# Two Helices on a Chemoreceptor Surface

Let's begin with the surface the binder has to cover. It is helical, with greasy side chains running along it and glutamines, a threonine and charged residues set among them. A good partner has to satisfy both characters at once.

The target is a methyl-accepting chemotaxis protein from Stutzerimonas, possibly just one domain of it. Proteins of this family help bacteria sense chemicals and steer towards or away from them. Everything said here about structure or outcome is a model's prediction; none of it has been measured in a laboratory.

Target sequence: MQPVAQRTHDAVQQADGIAGTLGDTVTSFDDIVQWAQQIAVAAQQQSHVTQEINELAVRIHTASEEGAPDAVTLREQLVISQRLAGMSR

Starting design, a 75-residue minibinder: SVRALLAIVEANIASLEEQREQLEAIIEAIANMGPPDEELDAKARAQVENVETLLAGAREVKAKLEEMLAAEENS

In silico complex, binder last:
Amino acid sequence: MQPVAQRTHDAVQQADGIAGTLGDTVTSFDDIVQWAQQIAVAAQQQSHVTQEINELAVRIHTASEEGAPDAVTLREQLVISQRLAGMSR
Amino acid sequence: SVRALLAIVEANIASLEEQREQLEAIIEAIANMGPPDEELDAKARAQVENVETLLAGAREVKAKLEEMLAAEENS
């Protein structure tokens, strides 16, 4: 058989190997992008939870002003809640 | 990079665990209010459920990123 036929066979085998490596690389990047998107969505949902926590705290404070049979106790519970929330506020 | 994403998701998990503690304390504060407020209690408990769902998802993503990081060491 001619040397050209053997070189063609080798080139096809090499091209198949390169295509396989490129396919694996593209799959890996796609996974990374998808997981980064899931992390971003989770961060947005976590921000919503933070907003709800703030609204709950405001409503507890408002309730203590309007119908506070024991305003000192409610304020102490709210202060404890804020300390357990960690830093800052 | 995978390592950068792993650090981000670990920080998100820690923050979510802290929010769960905040919500548990808020639920206790609501229970100590003078008149019972079932609507406020239900809202707080709904947020606990949201946090638990987010934690489960974040831990799943963390596990997948750890697998991918291990595969990078084999390349």

The starting design lays two helices on the target. In helix 1, Leu5 and Val9 pack on the target's Ile39, Leu23 on Ile53, and Ile26 and Ile30 on Ile60. In helix 2, Val61 packs on Ile39, while Leu65 and Met68 cover Trp35. Around this greasy core, binder Gln19 hydrogen-bonds to target Thr50, and binder Glu39 forms a salt bridge with target Arg59.

## 1. E21R and N50R

Two changes arrive together, one in each helix. The design ranks higher than the start and becomes the best design so far. Residue 21 has no steady target contact before or after. At 50, asparagine only grazes Val49, whereas arginine packs on it and hydrogen-bonds to Gln45 and His48. Lys43 also gains packing on Arg59. The contacts point towards Arg50, probably through its longer reach, but the two changes are never separated.

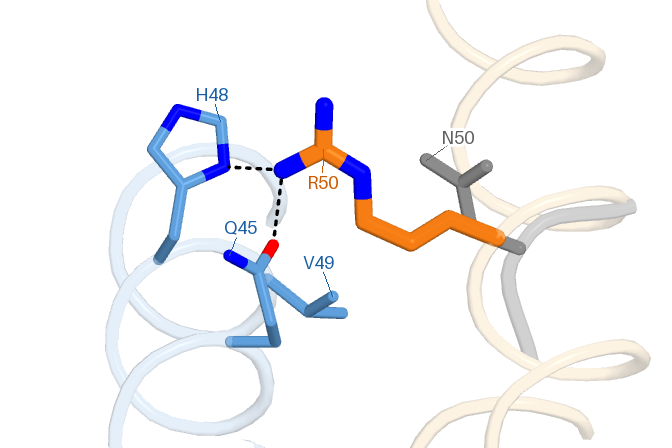
N50R beside target residues Gln45, His48 and Val49, with the old side chain in gray, the new one in orange and the target in blue. Throughout, dashed lines are the polar contacts of just the one model drawn; the text counts only contacts that most of the models share.

## 2. L23M

This change sits in the middle of helix 1. It is predicted to be deleterious, so the best design so far stays as it was. Leu23 packs on target Ile53; with methionine, the model offers no placement reliable enough to read contacts from. Both side chains are greasy, so lost polarity is not the issue. Methionine's longer, more flexible shape may simply suit the spot less well.

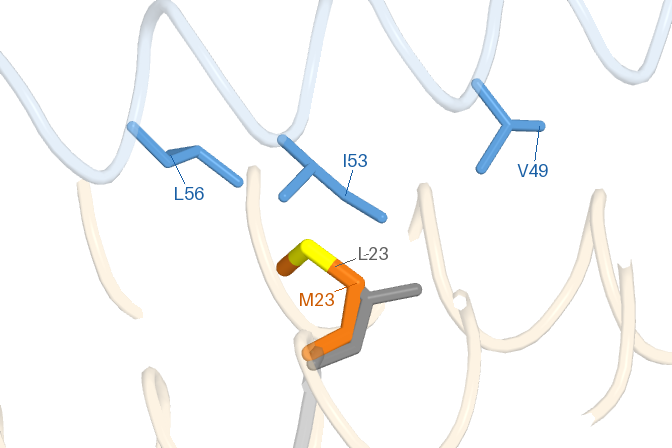
L23M near target residues Val49, Ile53 and Leu56, with the variant laid onto the earlier design's pose.

## 3. N12L

Residue 12 lies in the first half of helix 1, facing the target. The change is expected to enhance affinity, and this design becomes the best so far. Asparagine just brushes Ile39 and Gln46; leucine packs on Ala42 and Gln46. Nearby, Gln19 now packs on Gln46 and Val61 on Gln38. A likely reason is that a greasy side chain suits the alanine surface better than a polar one.

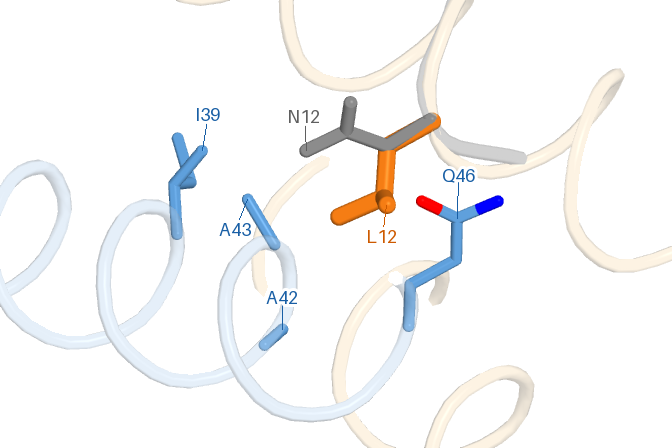
N12L with target residues Ile39, Ala42, Ala43 and Gln46.

## 4. K43W

Here a charged residue near the start of helix 2 becomes a large aromatic one. The design ranks far lower and is set aside. Lys43 sits close to target Arg59, a pairing of like charges. Trp43 packs instead on Ile53, Leu78 and Gln82, but in a different predicted pose of the whole binder. The new contacts are real enough in the model, yet they come with the original arrangement lost; tryptophan's bulk may be what the old pose cannot accommodate.

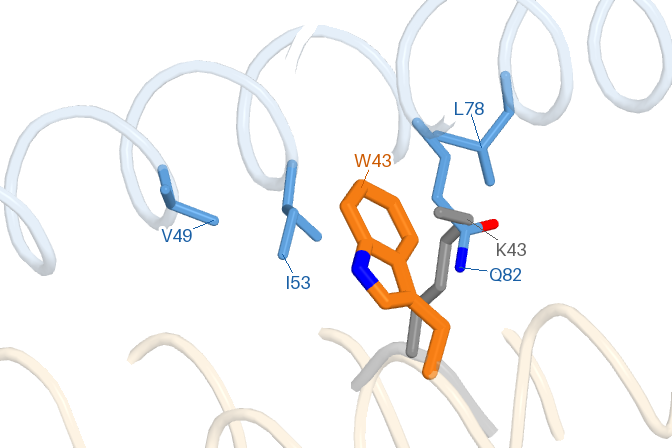
K43W with target residues Val49, Ile53, Leu78 and Gln82, the old binder laid onto the new pose.

## 5. L5H and K64D

This pair touches both helices near the target's Trp35 end. Together the changes are predicted to weaken binding greatly, and the best design so far is unchanged. Leu5 packs on Ala36 and Ile39, and Lys64 packs on Trp35. Neither replacement has a trustworthy predicted placement. Histidine is more polar than leucine, and aspartate is shorter than lysine and oppositely charged, so either could plausibly hurt. The pair cannot tell us which does.

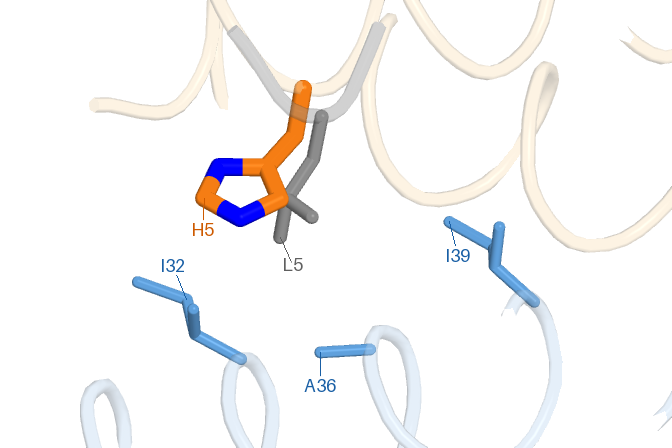
L5H near target residues Ile32, Ala36 and Ile39, with the variant laid onto the earlier design's pose.

## 6. S15D

Residue 15 is one helical turn beyond Leu12. This change is predicted to be neutral, and it is not carried forward. Serine's hydrogen bond to target Gln46 disappears, leaving aspartate with only light touches on Gln46 and Ser88. Elsewhere, Ile26 gains packing on Leu78. The model seems to place little weight on that single hydrogen bond.

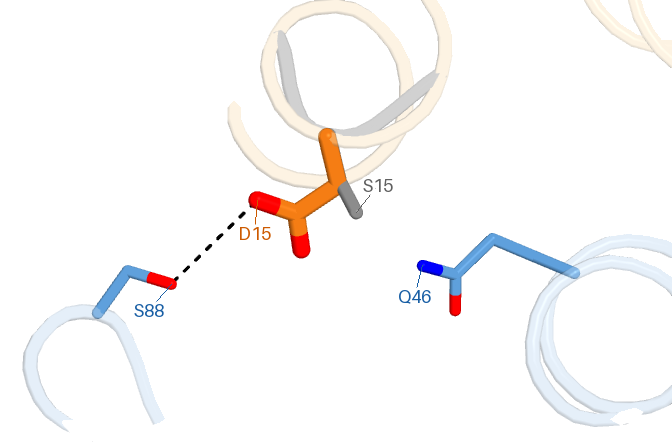
S15D with target residues Gln46 and Ser88, the old binder laid onto the new pose.

## 7. L12Y

We return to residue 12, now leucine in the best design so far. With tyrosine there, the design is expected to lose a great deal of affinity, and it is dropped. On paper Tyr12 does more: it packs on Ile39, Ala42, Ala43 and Gln46 and hydrogen-bonds to the backbone of Ala42. But Leu5 loses its packing on Ile39, Gln19 its hydrogen bond to the backbone of Gln46, and Val61 its packing on Gln38. The larger ring may be crowding its neighbours.

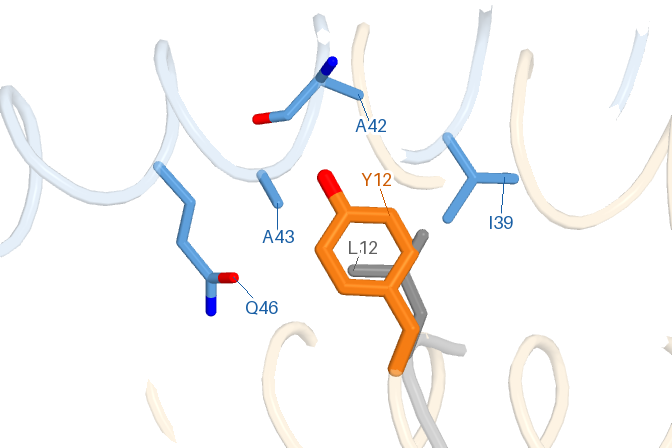
L12Y with target residues Ile39, Ala42, Ala43 and Gln46.

## 8. E39Q

This change removes a negative charge at the start of helix 2. It leaves the ranking about where it was, so Glu39 stays. The salt bridge between binder Glu39 and target Arg59 is gone, and Gln39 makes no steady contact in its place. Perhaps this salt bridge adds little to the predicted binding, a useful caution against counting every charged pair as essential.

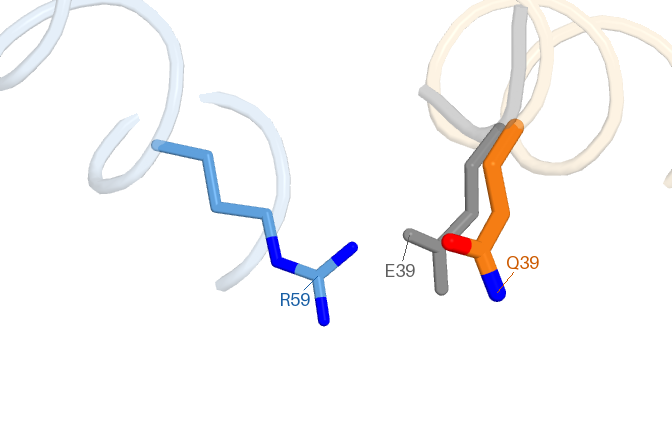
E39Q beside target residue Arg59.

## 9. Q47R

Residue 47 lies in helix 2, one turn before Arg50. The change is predicted to be strongly deleterious, and the best design so far keeps its glutamine. Gln47 packs on target Glu52. Arginine might be expected to welcome a negative neighbour, yet the model finds no dependable placement for it. The contacts therefore don't explain the drop.

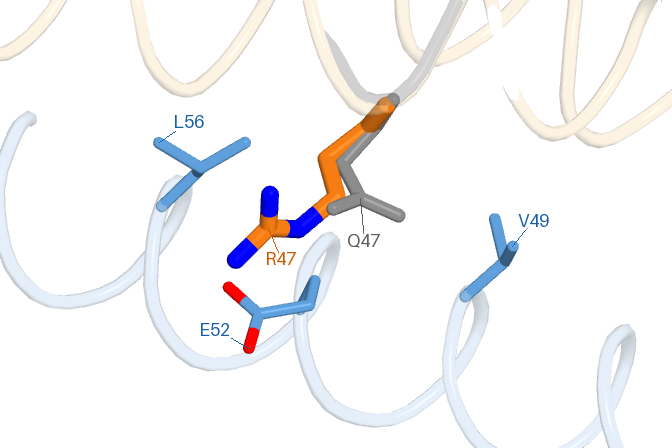
Q47R near target residues Val49, Glu52 and Leu56, with the variant laid onto the earlier design's pose.

## 10. Q19N

In the middle of helix 1, glutamine gives way to its shorter cousin. This design is predicted to strengthen binding, and it takes over as the best so far. Asn19 keeps the hydrogen bond to Thr50 and the packing on Val49 and Ile53, and still hydrogen-bonds to Gln46, though it no longer packs there. Gln22 gains packing on Ile53, while Ser15 loses its hydrogen bond to Gln46 and Val61 its packing on Gln38. The shorter amide may fit more neatly, but with gains and losses mixed, that is tentative.

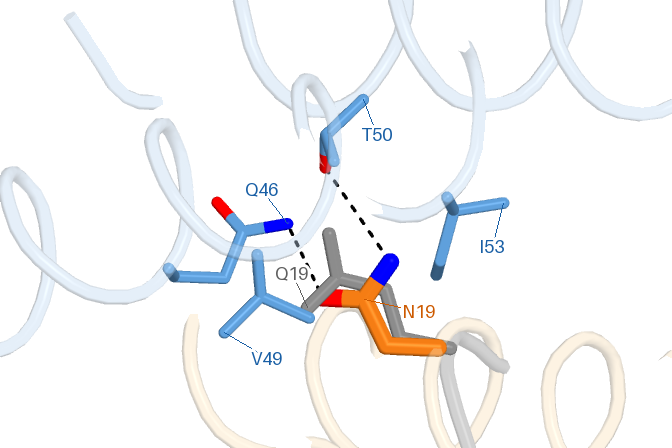
Q19N with target residues Gln46, Val49, Thr50 and Ile53, the old binder laid onto the new pose.

## 11. S15D and V61L

One change falls in helix 1, the other late in helix 2. Together they are predicted to be neutral, and neither is kept. Asp15 still packs on Gln46, as serine does, and adds a salt bridge with target Arg89. Leu61 holds its packing on Trp35 but exchanges Ile39 for Gln38. The extra salt bridge brings no visible gain in rank, and the contacts don't say why.

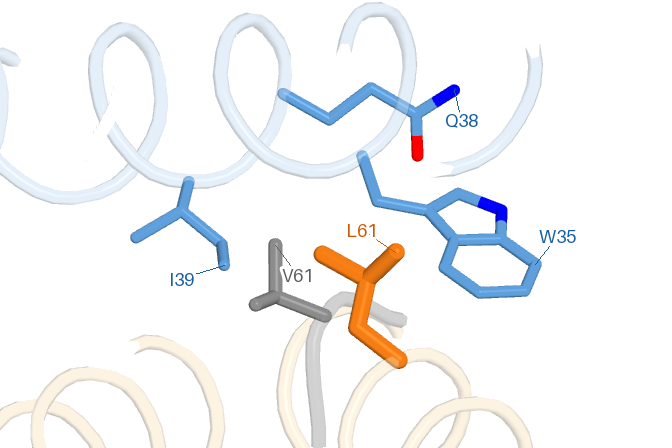
V61L with target residues Trp35, Gln38 and Ile39.

## 12. Q22E

Next to Leu23, an amide becomes an acid of nearly the same size. The design ranks level with the best so far, which remains in place. Gln22 and Glu22 both pack on target Ile53. With size and contact preserved, the added negative charge appears to matter little here.

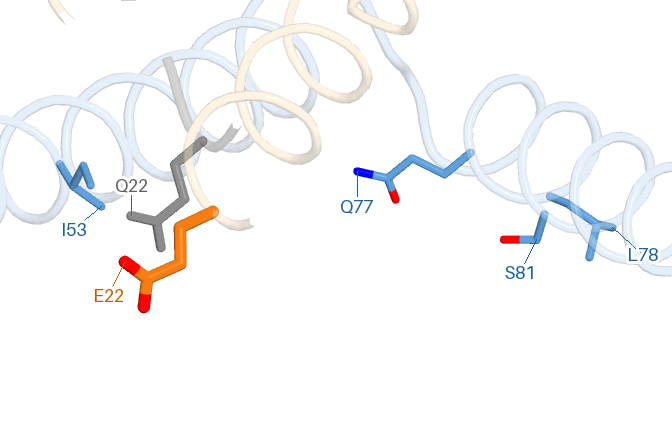
Q22E with target residues Ile53, Gln77, Leu78 and Ser81.

## 13. L12W

Residue 12 comes up again, this time with tryptophan. The design ranks far lower, and Leu12 stays. Trp12 packs on Ile39 and Ala42 and hydrogen-bonds to Gln46; Ser15 and Leu54 also pick up contacts with Gln46. Against that, Val2 loses Ile32, Leu5 loses Ala36 and Val9 loses Ile39. As with tyrosine, a bulky ring may gain local contacts at its neighbours' expense.

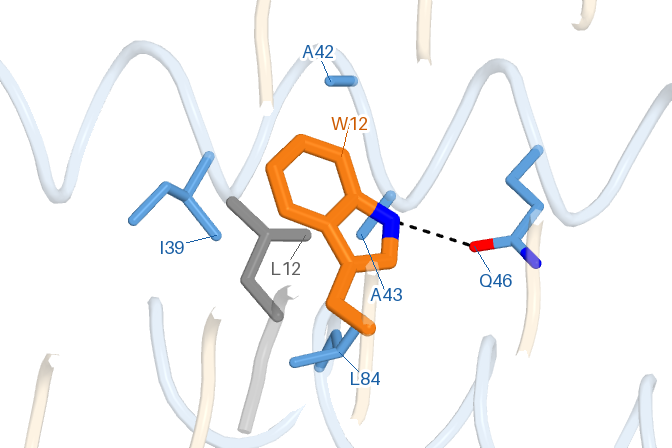
L12W with target residues Ile39, Ala42, Ala43, Gln46 and Leu84.

## 14. K43R

Back in helix 2, one positive residue replaces another. The predicted effect is neutral, and lysine is retained. Lys43 merely sits near the like-charged Arg59. Arg43 remains near it too, but adds salt bridges with target Glu52 and Glu55 and packs on Leu56. The ranking doesn't reflect those additions; the nearby positive charge of Arg59 may offset them.

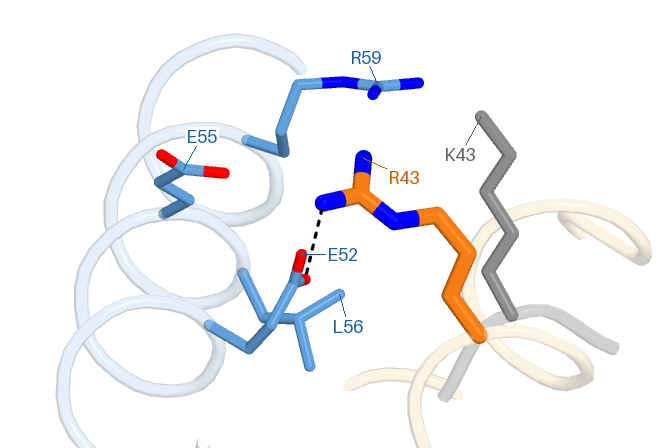
K43R with target residues Glu52, Glu55, Leu56 and Arg59.

## 15. I8Q

This change puts a polar residue in the first half of helix 1. Predicted binding is essentially unchanged, and isoleucine stays. Either side chain only skims target Ile39, which may be why the swap from greasy to polar matters so little. Arg50's hydrogen bond to Gln45 is also missing from this prediction, without a clear effect on rank.

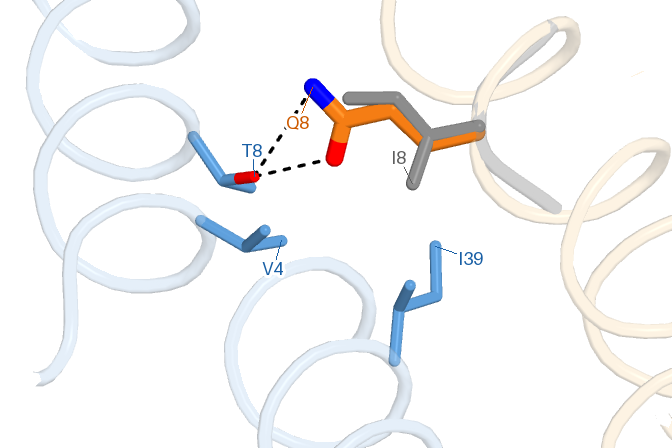
I8Q with target residues Val4, Thr8 and Ile39, the old binder laid onto the new pose.

## 16. A44F

A small residue in helix 2 becomes a large aromatic one. The change is expected to reduce affinity severely, so Ala44 remains. Alanine only lightly touches target Leu56, and phenylalanine has no placement the model can stand behind. The added bulk is the likeliest problem, though no contacts are available to confirm it.

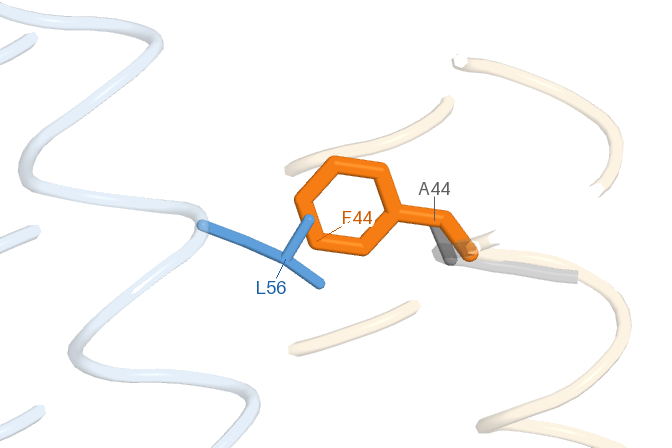
A44F near target residue Leu56, with the variant laid onto the earlier design's pose.

## 17. V61L

Here the helix 2 change appears without S15D. It is predicted to be neutral, and valine stays. The exchange is the one seen before: packing on Trp35 persists, while Ile39 is traded for Gln38. Both side chains are greasy and similar in size, which may be why either serves.

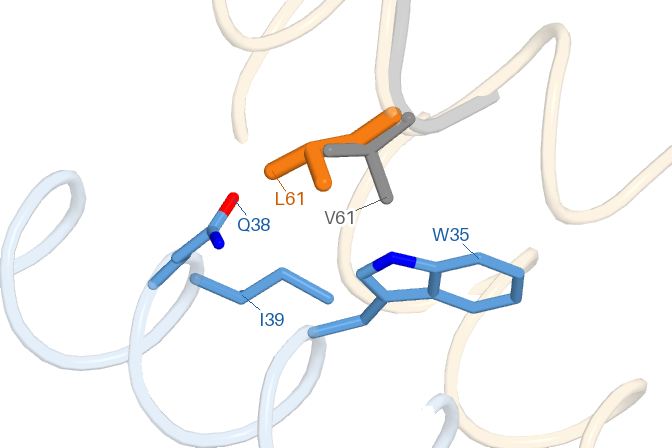
V61L with target residues Trp35, Gln38 and Ile39.

## The design that remains

The overall best is the design from trial 10, carrying E21R, N50R, N12L and Q19N. It is predicted to rank far above the start.

Final design: SVRALLAIVEALIASLEENRRQLEAIIEAIANMGPPDEELDAKARAQVERVETLLAGAREVKAKLEEMLAAEENS

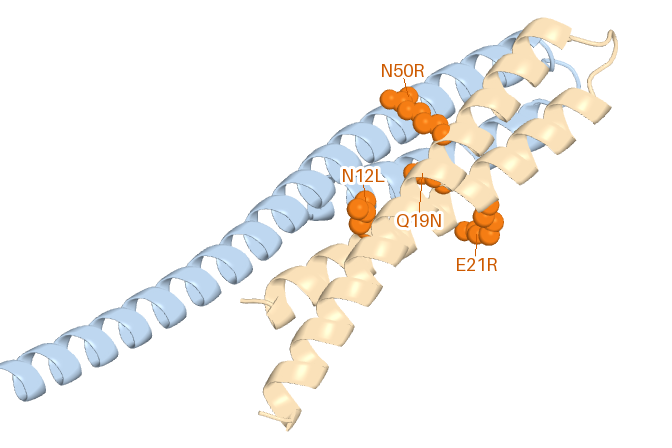
The whole final complex, with the target in pale blue, the binder in pale orange and the side chains that differ from the start as orange spheres.

## What this target wants from a binder

The predictions favor two helices that keep a greasy core against the target. Leu5, Val9, Leu23, Ile26 and Ile30 line helix 1; Val61, Leu65 and Met68 cover Trp35 from helix 2. Of these, only 5, 23 and 61 are tested. Leucine beats methionine at 23, valine and leucine are equivalent at 61, and the loss at 5 is tangled with the change at 64.

Position 12 wants a mid-sized greasy side chain: leucine outranks asparagine, tyrosine and tryptophan. Position 19 favors a short amide that can reach Gln46 and Thr50. Arginine at 50 looks useful for its contacts with Gln45, His48 and Val49, although its benefit is never separated from E21R.

In helix 2, the predictions advise against tryptophan at 43, phenylalanine at 44 and arginine at 47. Lysine and arginine do equally well at 43. Positions 8, 15, 22 and 39 tolerate the changes tried, so they look like places of freedom rather than sources of predicted strength. The broader lesson is that a new contact counts only if the rest of the interface survives it.